Designing a nanobody against a DUF7455 domain-containing protein

An arginine set between an aspartate and a cysteine was the most distinctive residue of the site on this target, a DUF7455 domain-containing protein from Actinomycetes. Its loop offered charged side chains and backbone groups for hydrogen bonding, while the rest of the site comprised hydrophobic strand residues and a helical surface of mixed character.

The target sequence, possibly a single domain of the protein: MTGTLTPTKPLTALDRCDRCGAQAYLRAILPSGGELLFCAHHGRQHAAALRARGAEIRDESARLIESPSVSRGR

The starting nanobody: QVQLQESGGGLVQAGGSLRLSCAVSGSSISDYFLDWYRQAPGKQRELVASLLVDGITDYADSVKGRFTITRDNAKNTVYLQMNSLKPEDTAVYYCHANRRRSAYSRRAPHYWGQGTQVTVSS

Predicted structure:
Amino acid sequence: MTGTLTPTKPLTALDRCDRCGAQAYLRAILPSGGELLFCAHHGRQHAAALRARGAEIRDESARLIESPSVSRGR
Amino acid sequence: QVQLQESGGGLVQAGGSLRLSCAVSGSSISDYFLDWYRQAPGKQRELVASLLVDGITDYADSVKGRFTITRDNAKNTVYLQMNSLKPEDTAVYYCHANRRRSAYSRRAPHYWGQGTQVTVSS
């Protein structure tokens, strides 16, 4: 786990997919320094194209399991 | 106020080509995801092509190798070059833009064009 000085926060239910508005579970960090947020579906859809262009993919879908009170179905 | 205006649709024979254009006014396209969707009669609207940020593109499998999404920032216009057209490409094509979320925006706005008809005859 990176230190608390890192500006990137874990995704929460308030973070929405840039494509569809569903809860975001994947963060793509672009070589330019920008970021994109995706639901699991759109993250899987675009991940290969993003990686091919040098984006860092941070998949946070495991957090669904660790925080059931804040999971999608709540 | 952001507006999208499609053009370039029409009737074309199978194997032919068309280039669709989407002129954007009211904002620079450089901060947007730019997409083409299509909807055939009786079918759901489907994503055809995306121009993500930094020149990254993604395509539906049914159009890979035949369609190319590009942009011209100076003209504030996005394009869909459609080659080797097939009758199953017949649909209304919609330009779509959504601005990336930023720290200053509660929501990423989404904008749609009115659509342009593409008809591919066999």

Every structure and every effect on binding described here came from a computational prediction, and none was measured. Residues were numbered sequentially along each chain, with no antibody numbering scheme.

In the starting model, the binder's Asp35 and Ser50 held the target's Arg19, and its Asn98 hydrogen-bonded to the backbone of target Asp18. CDR2 lay across the target's strand residues Leu30 and Leu36 and helical residues His46, Ala49, Leu50 and Arg53. Each design was made by mutating the best binder so far, called the parent.

The first design carried D35T in CDR1, where the aspartate had formed a salt bridge with target Arg19. Predicted affinity was lower, and the nanobody could not be placed on the target with confidence. Threonine, being neutral, probably could not stand in for a carboxylate paired with arginine.

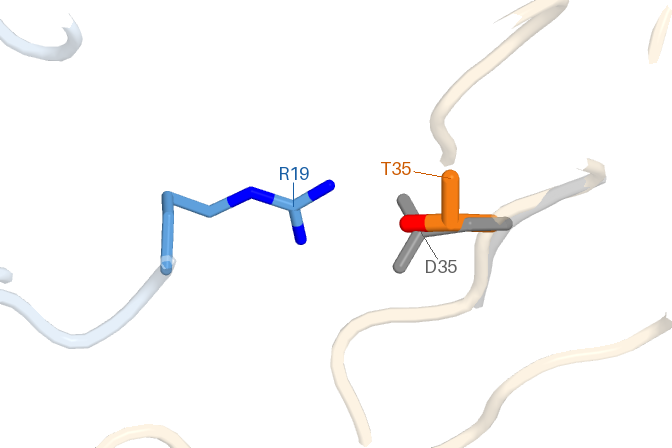
D35T laid onto the parent's pose, with the old side chain in gray, the new one in orange and target Arg19 in blue. These views use one predicted model apiece and draw its polar contacts as dashes; the discussion ignores those that don't recur across predictions.

F33L, also in CDR1, replaced a phenylalanine that rested against target Asp18 and Leu36. This design came out behind in the prediction and had no reliable pose. Leucine kept the hydrophobic character, so the flat aromatic ring may have been what mattered.

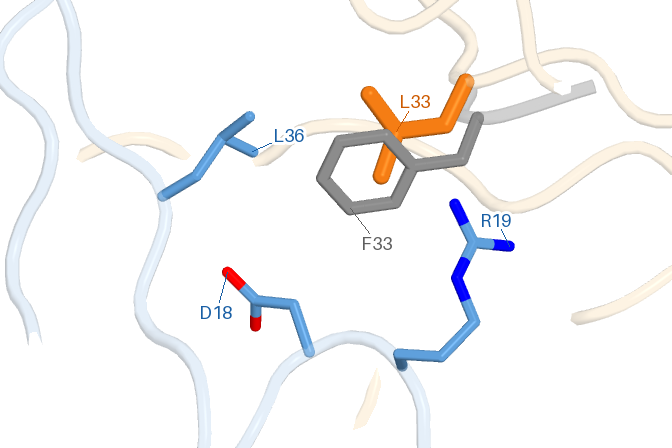
F33L beside target Asp18, Arg19 and Leu36.

F33W put a larger aromatic group in the same place against target Asp18 and Leu36. Computed binding went down, and the arrangement of the complex was uncertain. Together with the leucine result, this suggested a space suited to a single six-membered ring.

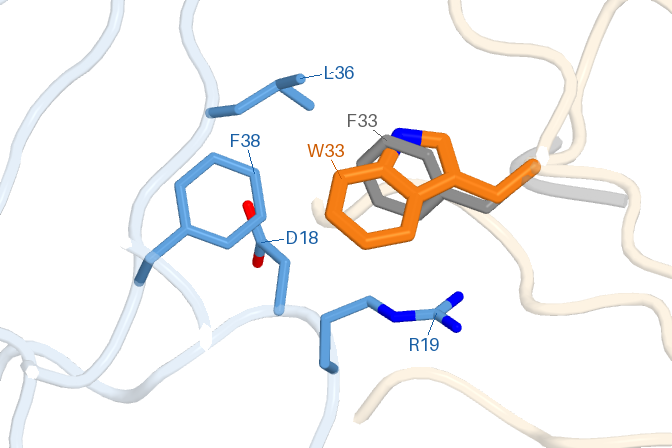
F33W with target Asp18, Arg19, Leu36 and Phe38.

D54K reversed the charge of a CDR2 residue that only grazed target Ser32 and Arg53. Predicted affinity was about the same, and the parent was retained. The lysine found no lasting partner, consistent with a position at the margin of this pose.

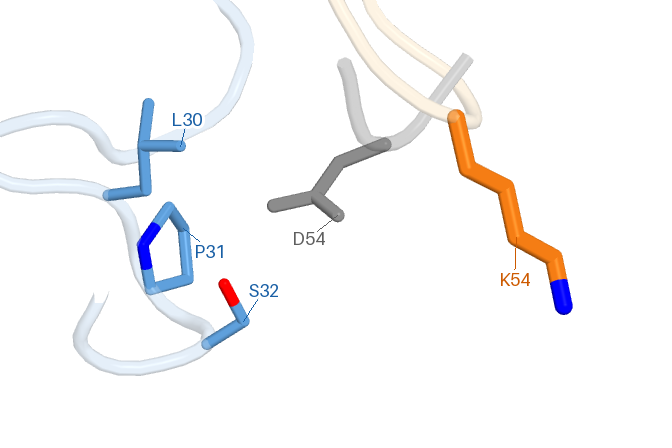
D54K near target Leu30, Pro31 and Ser32.

D35S+L52F+D54T altered the salt-bridge partner of target Arg19, a CDR2 leucine lying on target His46 and Leu50, and the marginal aspartate just tested. The combination was computed to be unfavorable and gave no trustworthy pose. Loss of the salt bridge was a plausible cause, but the three effects could not be separated.

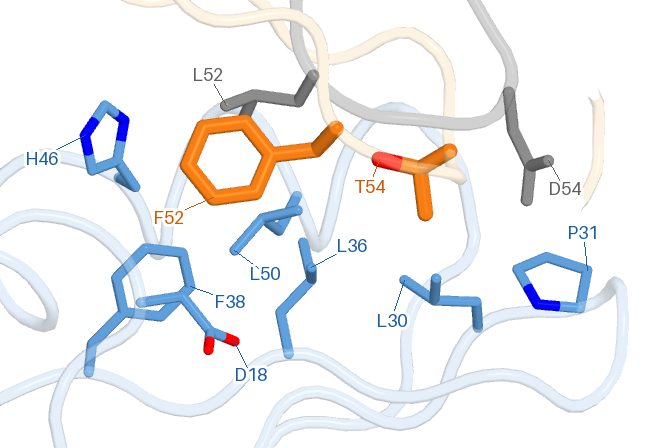
L52F+D54T among target residues including Leu30, Leu36, His46 and Leu50.

D35E kept the negative charge facing target Arg19 and lengthened the side chain by one methylene. The result was a poorer predicted binder whose placement remained in doubt. Charge alone was apparently insufficient, and the pairing probably depended on aspartate's shorter reach as well.

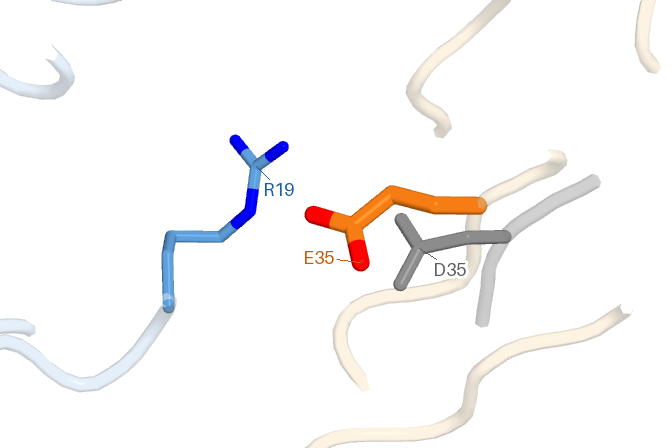
D35E opposite target Arg19.

A108S added a hydroxyl in CDR3, where alanine had made no consistent contact with the target. The design came out level with the parent in the prediction and was not kept. Serine merely brushed target Asp18, seemingly too lightly to matter.

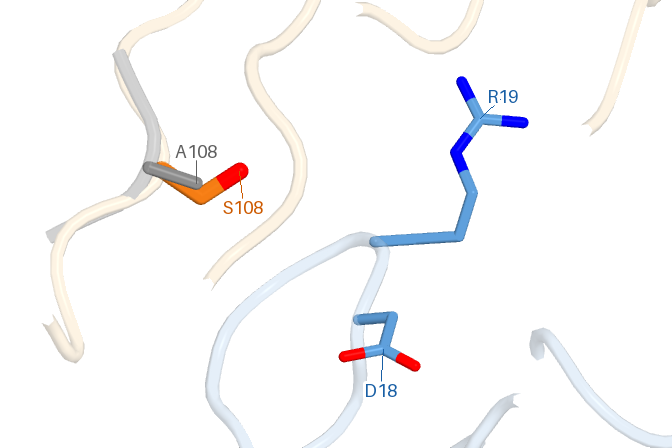
A108S near target Asp18 and Arg19, with the parent laid onto the new pose.

I56V trimmed a CDR2 isoleucine that sat against target Ala49, Leu50 and Arg53. Computed binding was essentially unchanged, so the starting nanobody remained the parent. Valine reached the same residues, suggesting that the extra carbon was dispensable. Binder Arg101 also met target Arg16, and binder His110 hydrogen-bonded to the backbone of target Arg19, without evident benefit.

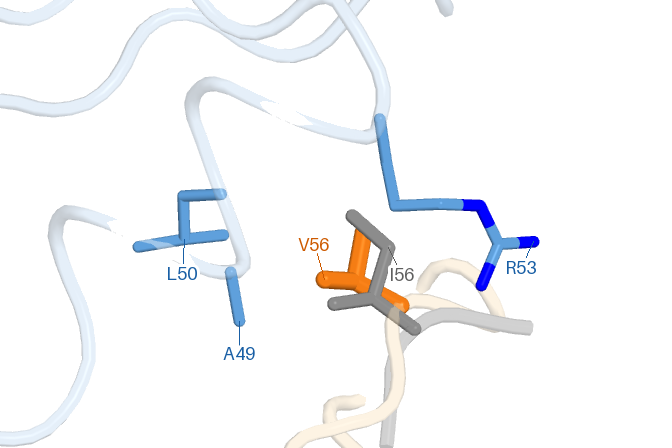
I56V against target Ala49, Leu50 and Arg53.

A108P placed proline at the CDR3 position where alanine lacked a steady partner. Predicted affinity was higher, and this design became the parent. The ring nestled against target Arg19 and Cys20, and binder His110 gained its hydrogen bond to the Arg19 backbone. Since that bond had also appeared with I56V, the likelier explanation was proline's own packing, perhaps helped by a stiffer CDR3.

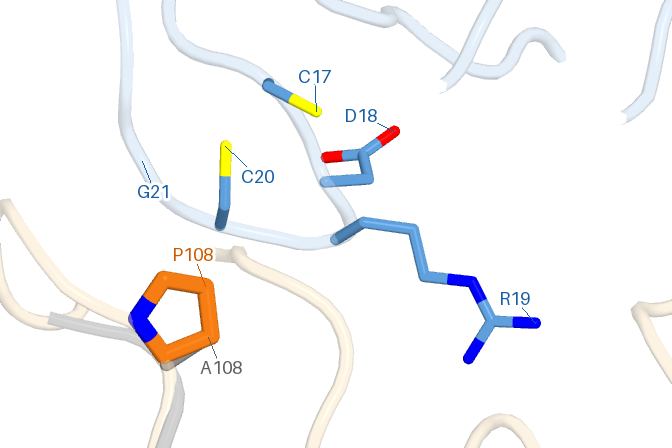
A108P beside the target loop from Cys17 to Gly21, with the parent laid onto the new pose.

N98A removed a CDR3 amide that, in the new parent, hydrogen-bonded to the backbone of target Asp18 and both bonded to and leaned on target Arg19. The mutation was computed to be unfavorable and was dropped. Alanine held no stable contact, and binder Ser50 lost its hydrogen bond to Arg19 too. The asparagine probably helped organize the polar network around the target loop.

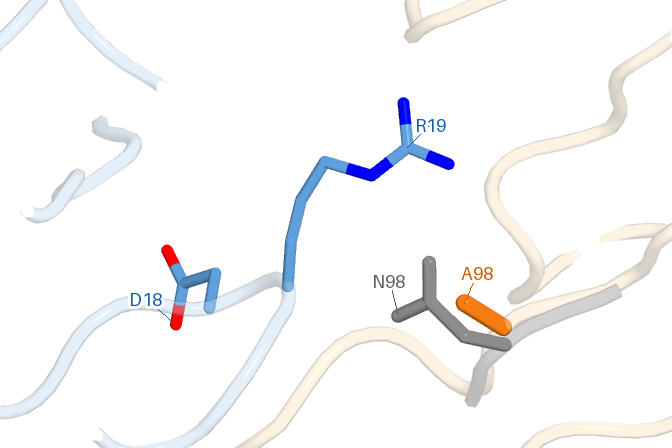
N98A with target Asp18 and Arg19.

I56T introduced a small polar side chain where isoleucine now touched target Leu50 and Arg53. It came out ahead in the prediction and was carried forward. Threonine contacted both residues and target Ala49, while binder Asp54 settled against target Leu30 and gained a salt bridge and a backbone hydrogen bond with target Arg53. In exchange, the binder's Phe33, Ser50 and Val53 lost their respective contacts with target Leu36, Arg19 and Leu30. Similarly sized valine had changed little in an earlier parent, so threonine's polarity may have let CDR2 resettle around Arg53.

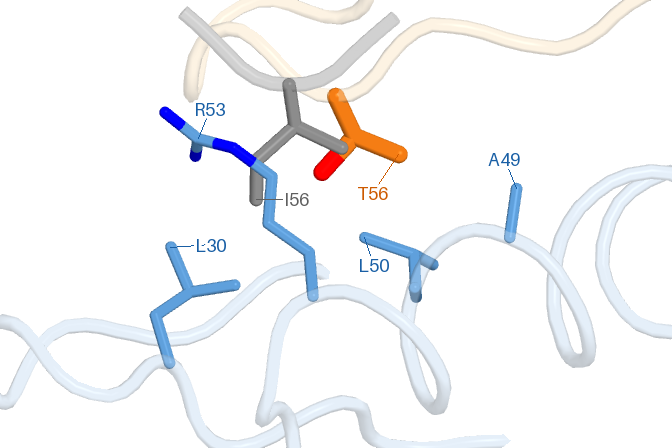
I56T with target Leu30, Ala49, Leu50 and Arg53.

G55D added a carboxylate at a CDR2 glycine that just skimmed target Arg53. Predicted affinity held about steady, and the parent stayed. The aspartate was in equally faint contact, so a nearby opposite charge had not been enough to make a salt bridge.

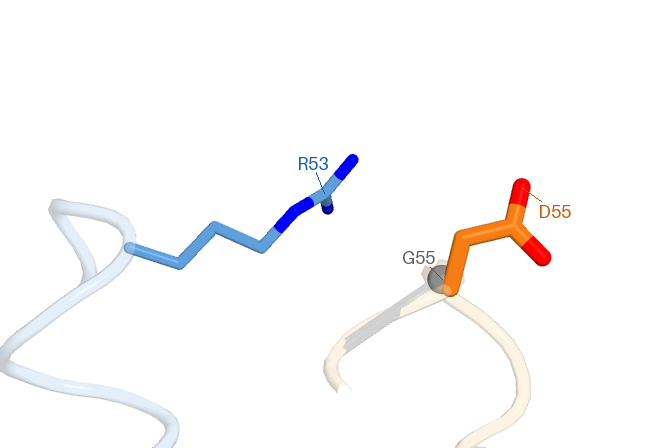
G55D near target Arg53.

D58E lengthened a CDR2 aspartate that hydrogen-bonded to target His46 and touched target Ala49. Computed binding went down, and the mutation was set aside. Glutamate kept both interactions and also lay against His46, but the binder's framework residue Leu47 lost contact with target Gln45. The longer side chain may have nudged that part of the binder away from the helix.

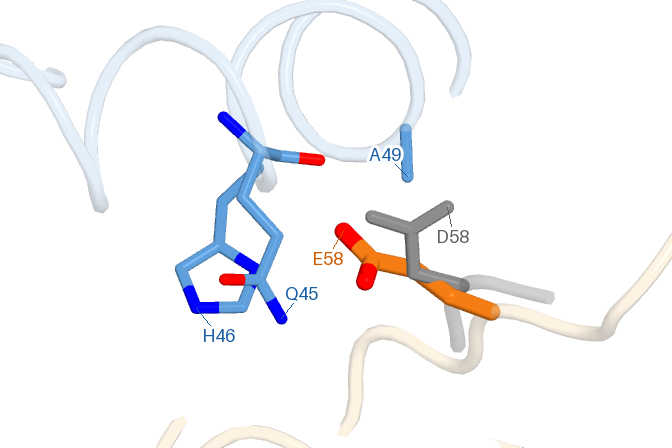
D58E facing target Gln45, His46 and Ala49.

P108L exchanged the proline on target Arg19 and Cys20 for a larger, more flexible hydrophobic residue. This made a poorer predicted binder, so proline stayed. Leucine retained only the Cys20 contact, and binder His110 lost its bond to the Arg19 backbone. With alanine and serine also trailing proline, its compact ring and restricted backbone seemed to matter more than hydrophobicity.

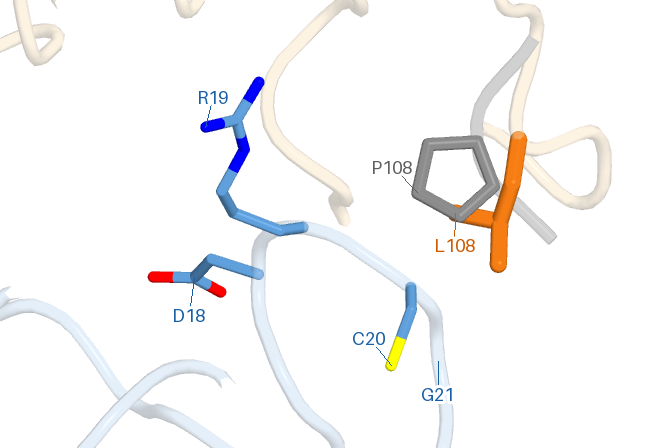
P108L beside target Asp18, Arg19, Cys20 and Gly21.

F33Y added a hydroxyl to the CDR1 ring, which by then lay against target Asp18, Arg19 and Phe38. Computed binding went up, and the design became the parent. Tyrosine preserved those contacts and hydrogen-bonded to Asp18. Binder Asp54 also reached target Leu36, while binder Arg100 lost a hydrogen bond to the backbone of target Glu35. Unlike leucine or tryptophan, tyrosine presumably kept the fit of the original ring while supplying a polar partner for the loop.

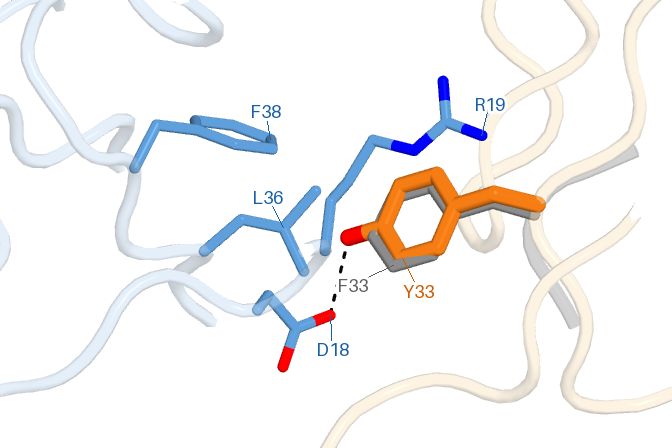
F33Y with target Asp18, Arg19, Leu36 and Phe38.

G55D+D58G+R106P changed the glycine skimming target Arg53, the aspartate on target His46 and Ala49, and a CDR3 arginine in glancing contact with target Gly21. The set was computed to be favorable, and all three mutations were kept. The new residues made only slight contact: Asp55 with target Arg53, Gly58 with target Ala49, and Pro106 with target Cys20 and Gly21. The bond to His46 was gone, but binder Thr56 gained a hydrogen bond to Arg53. More room beside the helix or a more rigid CDR3 might have helped, though no single mutation could be credited, and G55D alone had earlier been neutral.

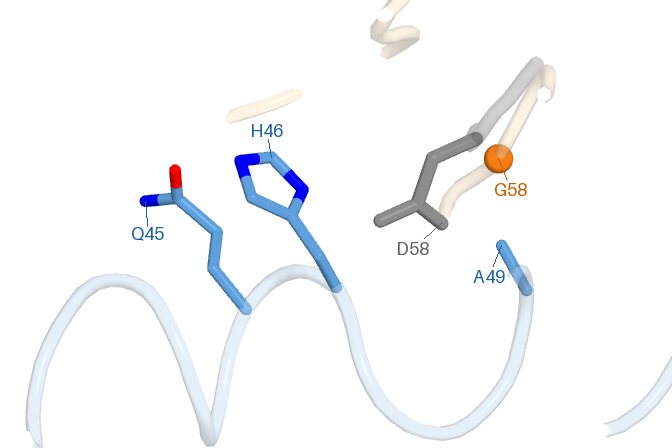
D58G facing target Gln45, His46 and Ala49.

T57N+G58N+R101M replaced two CDR2 residues that lightly touched target Ala49, along with a CDR3 arginine that lay against target Arg16 and Asp18 and shared a backbone-to-backbone hydrogen bond with Asp18. The design came out far behind in the prediction, with no dependable pose, and was discarded. Either losing the arginine side chain or crowding the helix with asparagines could have contributed, but neither was tested alone.

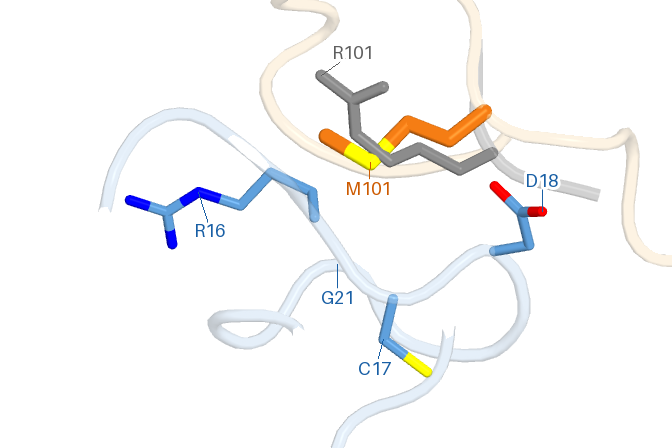
R101M near target Arg16, Cys17, Asp18 and Gly21.

The best design overall therefore carried F33Y+G55D+I56T+D58G+R106P+A108P. It was a far better predicted binder than the starting nanobody, and its interface was modelled with confidence.

The final sequence: QVQLQESGGGLVQAGGSLRLSCAVSGSSISDYYLDWYRQAPGKQRELVASLLVDDTTGYADSVKGRFTITRDNAKNTVYLQMNSLKPEDTAVYYCHANRRRSAYSPRPPHYWGQGTQVTVSS

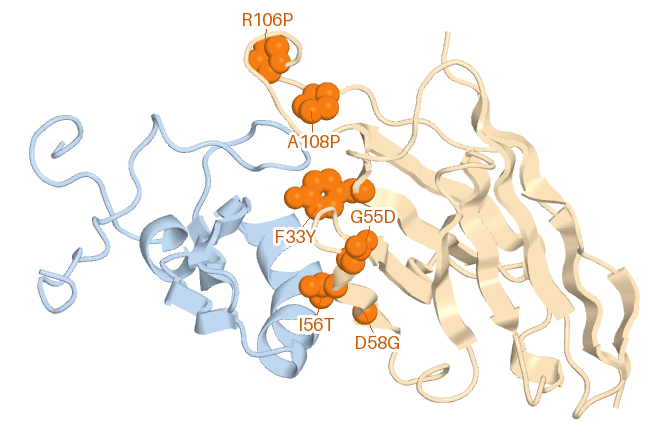
The whole final complex, with the target in pale blue, the binder in pale orange and the side chains that differ from the start as orange spheres.

The predictions favored a binder that surrounded the target's Asp18 and Arg19 with closely fitting partners. On the binder, that meant a short acid at position 35 for the salt bridge, tyrosine at 33 for ring packing and a hydrogen bond, asparagine at 98 for polar contacts and proline at 108 against the loop. The binder's Arg100, Arg101 and His110 completed this grip, though their individual contributions were not isolated.

Along the target's helix and strands, the favored binder kept hydrophobic Leu52 and Val53 and presented Asp54 and a small, polar Thr56 to target Arg53. Its Asp55, Gly58 and Pro106 were supported only as a group. The predictions argued against neutralizing or lengthening binder Asp35, putting leucine or tryptophan at 33, removing the amide at 98, extending the acid at 58, trading Pro108 for leucine, or combining asparagines at 57 and 58 with methionine at 101.